Editing a minibinder against a DUF3052 domain-containing protein

The starting design is a 67-residue minibinder that lies along an exposed strand of its target, a DUF3052 domain-containing protein from the Terrabacteria group. All structures and binding outcomes here are computed, with no experimental measurement behind them.

Target sequence: MAETAKPLLDKLGVKPGAKVAVVGLADPSFMKLLRERTSDIASGKPRAPCDIVFMGADNARDLERLKQLKTWIEPNGAIWVVRLKGGRGTLRDTDLIDAGLKAGLVDNKIASFSDTHGAMRFVFRLRDRPQ

Starting binder sequence: QPEDDYVEFTDDFEGEYSDYAFLVTNKNGEIIMAFSKKQVKSIEEAKEWVRKNKGLTDFSVYKRPLK

The predicted pose of the binder on its target:
Amino acid sequence: MAETAKPLLDKLGVKPGAKVAVVGLADPSFMKLLRERTSDIASGKPRAPCDIVFMGADNARDLERLKQLKTWIEPNGAIWVVRLKGGRGTLRDTDLIDAGLKAGLVDNKIASFSDTHGAMRFVFRLRDRPQ
Amino acid sequence: QPEDDYVEFTDDFEGEYSDYAFLVTNKNGEIIMAFSKKQVKSIEEAKEWVRKNKGLTDFSVYKRPLK
């Protein structure tokens, strides 16, 4: 391919065979892409820690899930919060950042998820990771 | 410019900004730029930079809560 945008799952850091959980996000196109790259997808609490959790968020109450979801990831894992962009929703990026800090996480990356949604990645601080 | 230490986010953007202390948001609350502490020292300095260099008037600057 002569000119291509980086594939969405590559921007989101989803490696082949990654352990992934998806919560509160109903996006058939995304799920199709995800299933093509990994079969290890949970729609609720995973049996083992995940590499990545995708969390849809429409309001501030949804952001409260971050405290629970951080227990679902490996110490070097991440949570991507997916929210409406372009004035389509009520959440601002600063709302996400503040909720992350309240949950003991830090934001470190943003990406366009789709024409309608943006995504922000949250991780443990290096000092806060289990040894 | 060789002295610039900021990132600017556009359509189809992808960006890491964990070390950037000041975030500029548009009227929809979306991050459009991020500045390091080397680029600007305060919210007011960031606002002046954006106003002068980008000609924007409808934006906010958020200082990341420090550890």

The binder's second strand pairs with the target through backbone hydrogen bonds, from F13 to target S112 and from G15 to target I110. Binder E14 and E16 form salt bridges nearby, while binder Y17 and R64 converge on target D107. The binder loop from N28 to I31 meets target G86, G87 and D93, and binder Y62 and P65 rest against the target helix that carries I97 and L101. Each design is made from and compared with the best so far, called the reference.

What does E14->Y + E16->D do to the starting design? The pair is predicted to strengthen binding. On the binder's second strand, E14 forms salt bridges with target K6 and K109, whereas Y14 lies against target K11 and A111. In the adjoining loop, the shorter D16 still touches target K109 but loses the salt bridge to target R121. The aromatic surface may be worth more than those charge pairs, though neither edit is tested alone. Both are carried forward in the new reference.

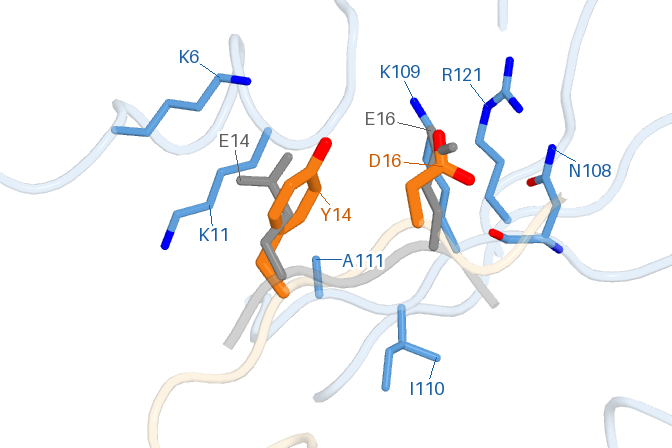
E14->Y + E16->D near target K6, K11, K109, A111 and R121, with old side chains in gray, new ones in orange and target residues in blue. Throughout, dashed lines are the polar contacts of just the one model drawn; some don't hold up in repeat predictions, and the text doesn't count them.

How does Y17->K + Y62->L compare with the reference? This design is expected to be a weaker binder. Loop residue Y17 hydrogen bonds to target D107 and spreads over the target stretch from D107 to I110. Lysine makes a salt bridge with D107 but covers only D107 and N108. On the binder's fifth strand, L62 touches target T94 where the tyrosine touches target I97. Losing either aromatic ring could be responsible.

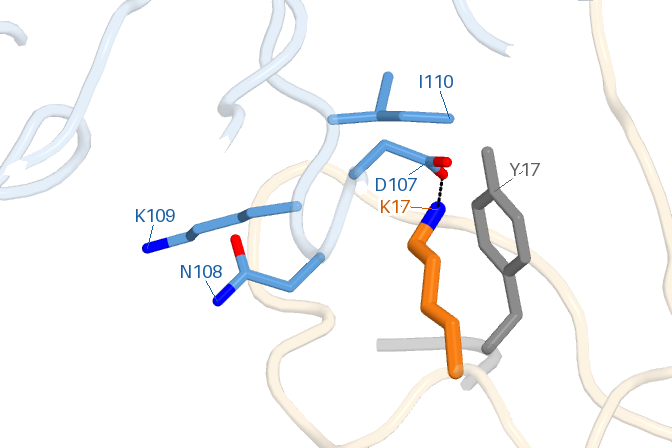
Y17->K with target D107, N108, K109 and I110, the old binder laid onto the new pose.

What happens with Y17->K alone? Predicted binding is weaker. The lysine forms a salt bridge with target D107 and keeps the backbone hydrogen bond to target N108, but contact with target K109 goes, as does the bond from binder G15 to target I110. This edit is enough to do harm without Y62->L, which suggests that a complementary charge cannot replace the fit of the tyrosine ring.

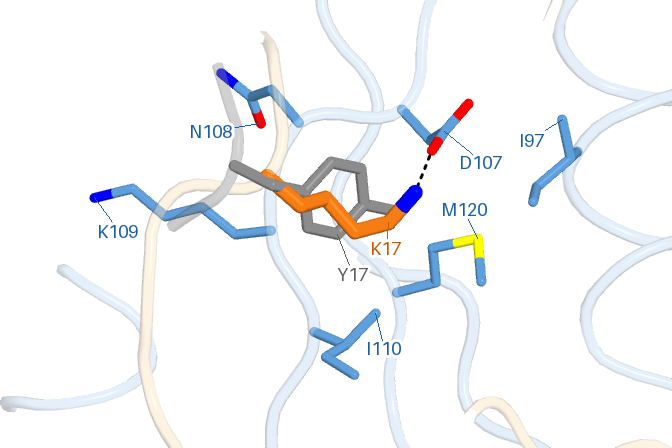
Y17->K beside target D107 through I110, I97 and M120.

Does D16->L + L23->V help or hurt? It is predicted to diminish binding. Binder D16 sits against target K109, while the leucine touches target N108 instead. On the binder's third strand, L23 only grazes target I97 and D107, and valine grazes just I97. Removing an acid beside a lysine may be costly, or the smaller valine may support the binder's fold less well.

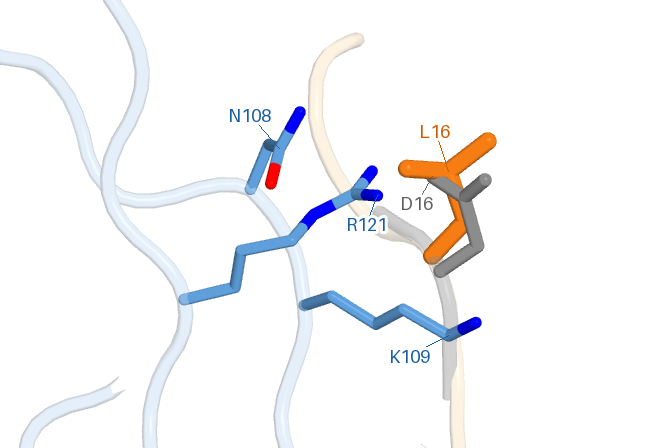
D16->L near target N108, K109 and R121.

What is the effect of F13->I? Predicted binding is about the same, and the reference stays. In the second strand, F13 makes a backbone hydrogen bond with target S112, whereas isoleucine only brushes target K109 and I110. Binder Y14 also loses contact with target A111. The contacts do not explain why these losses cost so little, but an aromatic ring seems unnecessary at position 13.

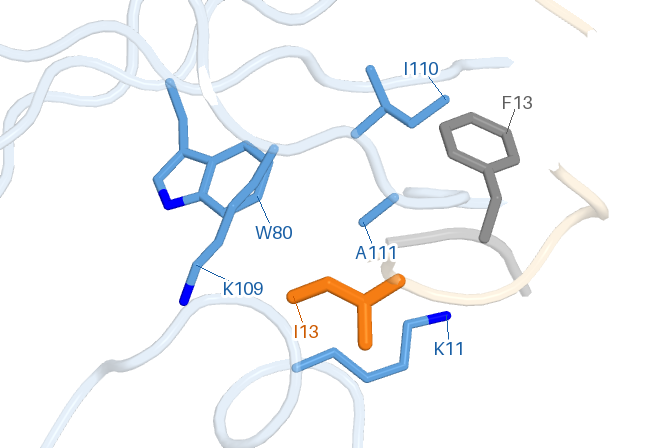
F13->I with target K11, W80, K109, I110 and A111, the old binder laid onto the new pose.

How does the binder fare with F9->V + I31->R? It is expected to be a much weaker binder. In the reference, both loop residues touch target I110, and I31 also lies against target D93 and hydrogen bonds to it through the backbone. The edited binder cannot be placed reliably on the target, so its contacts are unknown. Putting a long, charged arginine beside a hydrophobic patch is a plausible cause, but shrinking F9 may contribute.

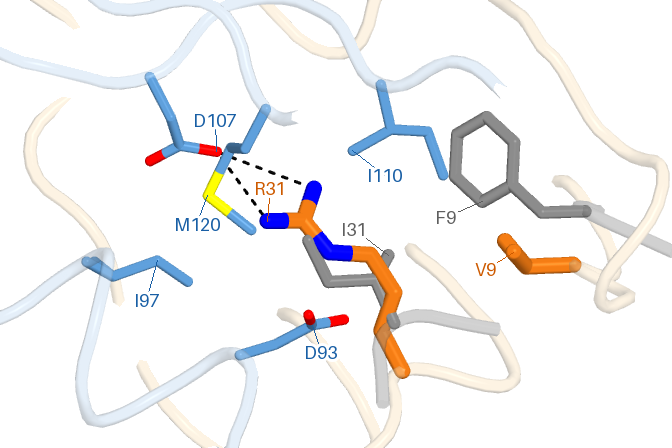
F9->V + I31->R with target D93, I97, D107, I110 and M120.

What follows from P65->E? The edit is predicted to leave binding essentially unchanged and is not kept. The proline, in a loop near the binder's end, rests on target L101. Glutamate gives up that contact and makes only a glancing one with target R125. The contact with L101 therefore appears to contribute little.

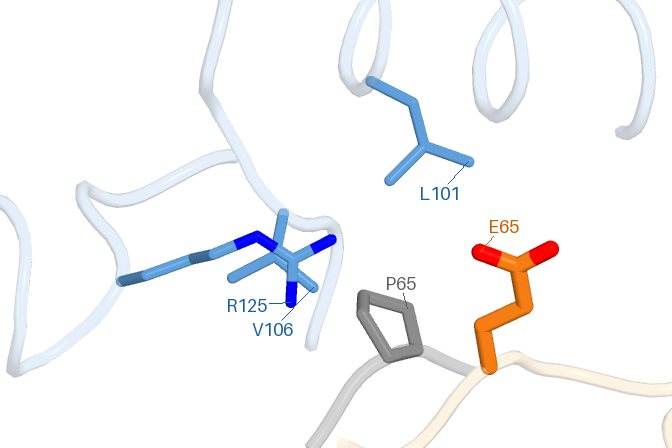
P65->E near target L101, V106 and R125.

How does S18->Q + G29->N affect the interface? The pair is predicted to weaken binding. Binder S18 hydrogen bonds to target N108, while glutamine simply touches target V106 and N108. In another binder loop, N29 reaches target R92 and hydrogen bonds to target T94, but loses the glycine's backbone bond to target D93. Binder G15 also loses its bond to target I110. The new side-chain contacts may not repay the lost hydrogen bonds, though the edits cannot be judged separately.

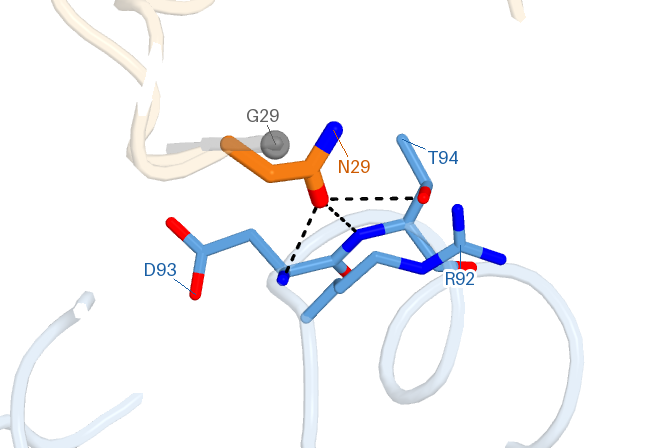
G29->N beside target R92, D93 and T94.

What about F9->M + G29->L? Predicted binding is weaker. Methionine touches target I110 as the phenylalanine does, and L29 keeps the backbone bond to target D93 while adding contact with target R92. These contacts offer no clear explanation. Glycine may suit the shape of this loop better than a larger residue, but both designs that replace it also carry another edit.

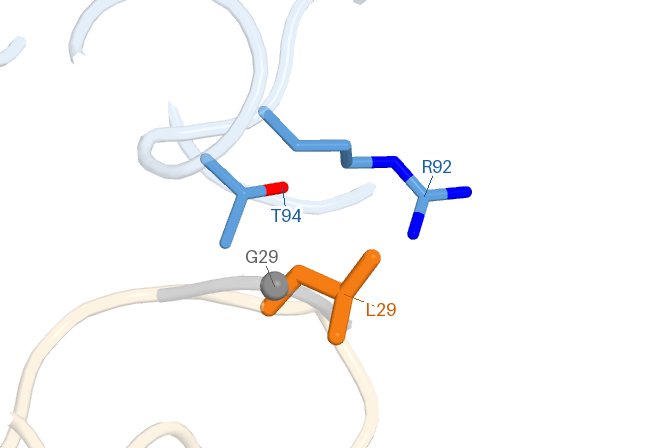
G29->L beside target R92 and T94.

What does G15->E do? It is predicted to boost binding. The glycine, in the second strand, offers only a backbone hydrogen bond to target I110. Glutamate loses that bond but lies along target K109 and forms a salt bridge with it. Elsewhere, binder Y62 regains a hydrogen bond to target D98, and binder R64 loses one to the backbone of target D107. The new charge pair is the likeliest source of the gain, and E15 joins the reference.

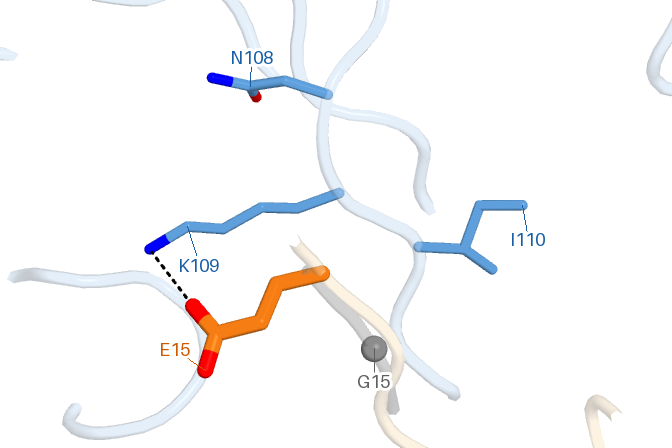
G15->E with target N108, K109 and I110.

Where does F9->Y + D16->I leave the design? It is expected to be a weaker binder. Y9 keeps the contact with target I110, and I16 keeps the backbone bond that D16 now makes to target N108 while also pressing against N108 and I110. Next door, however, binder Y17 loses its hydrogen bond to target D107 and its packing against D107 and N108. The branched isoleucine may unseat its neighbor, although an effect of Y9 cannot be excluded.

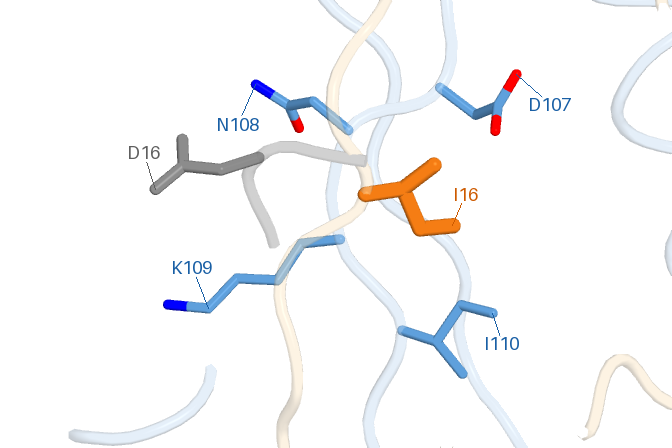
D16->I with target D107 through I110, the old binder laid onto the new pose.

How does D12->V + R64->K turn out? Predicted binding is far weaker. In the reference, loop residue D12 forms a salt bridge with target K11 and a backbone hydrogen bond with target S112, while valine holds no lasting contact. K64 preserves the arginine's salt bridge to target D107, but binder Y62 comes away from target I97. The loss at position 12 is the more visible one, yet lysine also lacks arginine's broad, flat charged group, so either edit could matter.

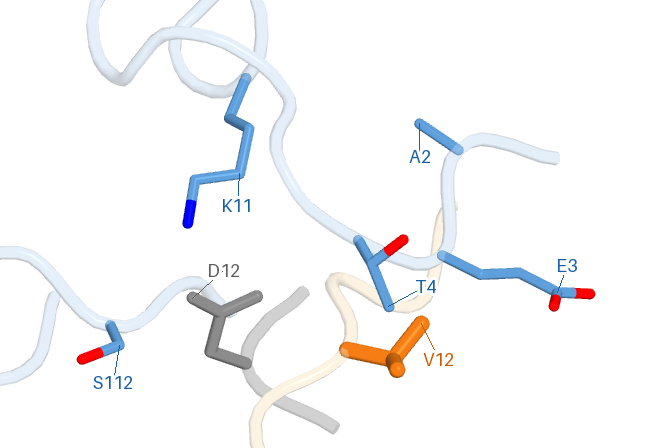
D12->V near target A2, E3, T4, K11 and S112.

Does D4->K + F13->L help or hurt? It is predicted to strengthen binding, and both edits enter the reference. Binder position 4, in a loop, has no persistent target contact with either side chain. F13 touches target K11, K109 and A111, whereas leucine retains only K11. The contacts do not account for the gain. Leucine might let the strand settle more comfortably, or the charge reversal might act indirectly.

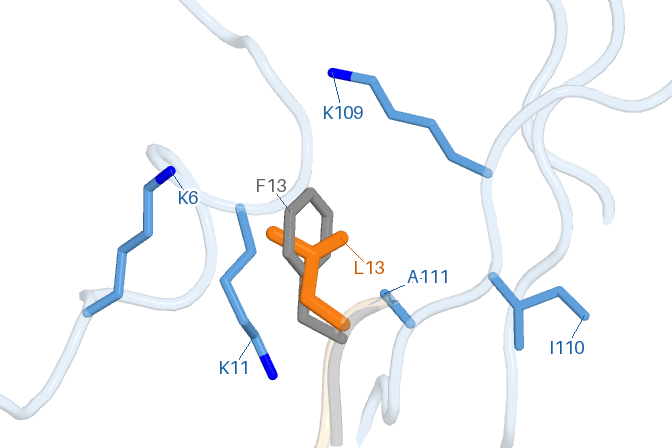
F13->L with target K6, K11, K109, I110 and A111.

What comes of Y14->R? This design is expected to bind about as well as the reference, which is retained. Binder Y14 now engages the target through a backbone hydrogen bond to I110, and arginine makes the same bond. Since strand pairing uses main-chain atoms, it can plausibly accommodate either side chain.

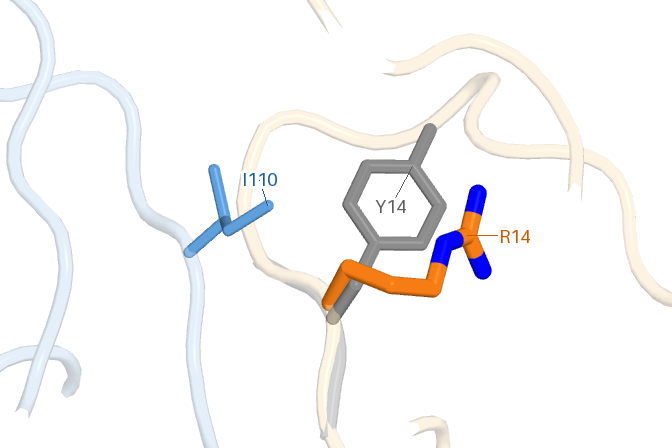
Y14->R beside target I110.

How does the binder respond to Y17->N? The edit is predicted to weaken binding greatly. Tyrosine hydrogen bonds to target D107 and covers the strand through I110, while asparagine finds no stable contact. The binder shifts on the target, separating binder F9 from target I110 and binder L13 from target K11. Asparagine can form hydrogen bonds, but it probably lacks the reach and surface needed here, which the longer lysine partly supplies.

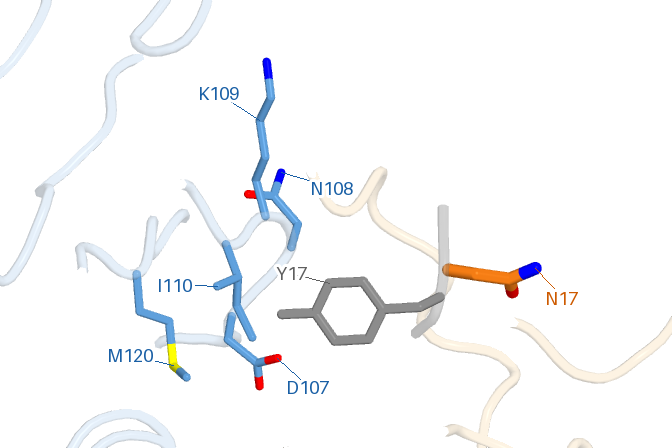
Y17->N with target D107, N108, K109, I110 and M120.

What is the result of R64->H? It is predicted to diminish binding sharply. The salt bridge from this binder loop to target D107 becomes a hydrogen bond, and binder Y62 no longer packs against target D98. Histidine is shorter than arginine and mostly uncharged at neutral pH, so the site appears to need a long, positively charged side chain.

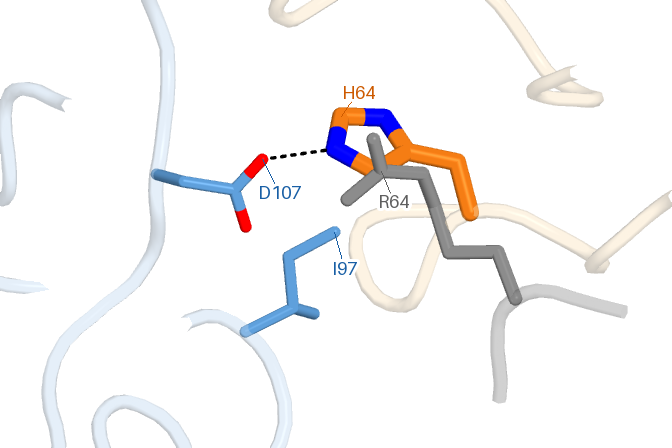
R64->H near target I97 and D107.

What does F9->T + E30->D do? Predicted binding stays roughly level, and neither edit is kept. Threonine loses the phenylalanine's contact with target I110. Binder D30 keeps the glutamate's hydrogen bond to the backbone of target G86 and adds a salt bridge to target R83, but sits close to the like charge of target D93. The backbone bond to target I110 also passes from binder Y14 to L13. Gains and losses may cancel, and F9 is apparently dispensable in this combination.

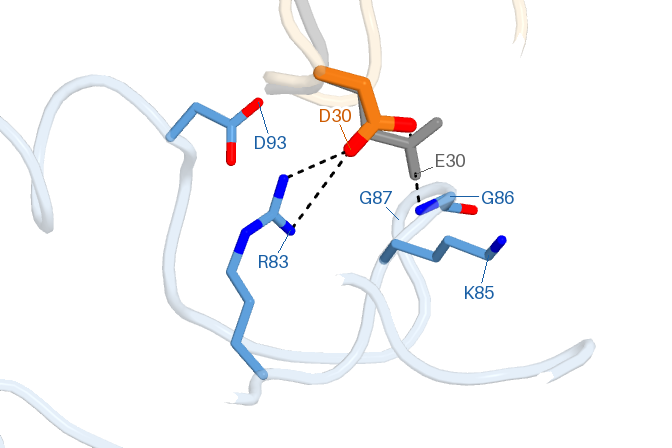
E30->D with target R83, K85, G86, G87 and D93.

The best design overall carries D4->K + F13->L + E14->Y + G15->E + E16->D, and it is expected to be a much stronger binder than the starting design. Its interface is predicted with confidence.

Final binder sequence: QPEKDYVEFTDDLYEDYSDYAFLVTNKNGEIIMAFSKKQVKSIEEAKEWVRKNKGLTDFSVYKRPLK

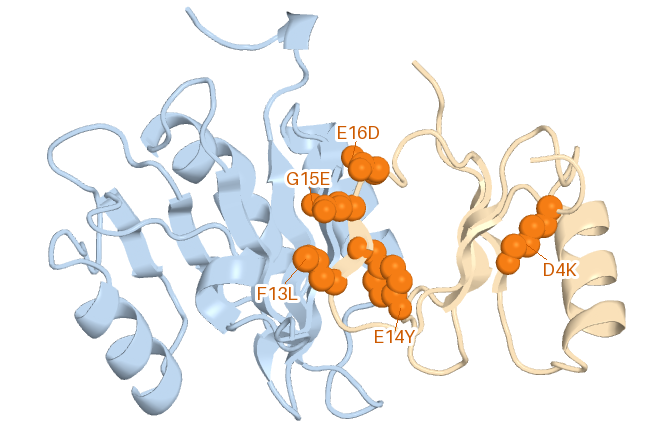
The whole final complex, with the target in pale blue, the binder in pale orange and the side chains that differ from the start as orange spheres.

The predictions favor a binder that follows the target strand from D107 to S112 and holds D107 with both a tyrosine at binder position 17 and an arginine at 64. Single edits support these most clearly: the tyrosine appears to supply reach, a broad ring and a hydrogen bond, and the arginine a well-placed positive charge. Glutamate at binder position 15, paired with target K109, is also favored on its own. Aspartate at binder position 12, facing target K11, fits the same pattern of acids meeting lysines, though its evidence comes from a paired edit.

With that same caution, the predictions favor tyrosine at binder position 14 together with aspartate at 16, leucine at 13 together with lysine at 4, and keeping binder G29 and I31 against target D93. There is some freedom at binder positions 13, 14 and 65, where isoleucine, arginine and glutamate respectively make little predicted difference. The edits to avoid are lysine or asparagine at 17 and histidine at 64, and, less certainly, hydrophobic replacements for the acids at 12 and 16, larger residues at 29 and arginine at 31.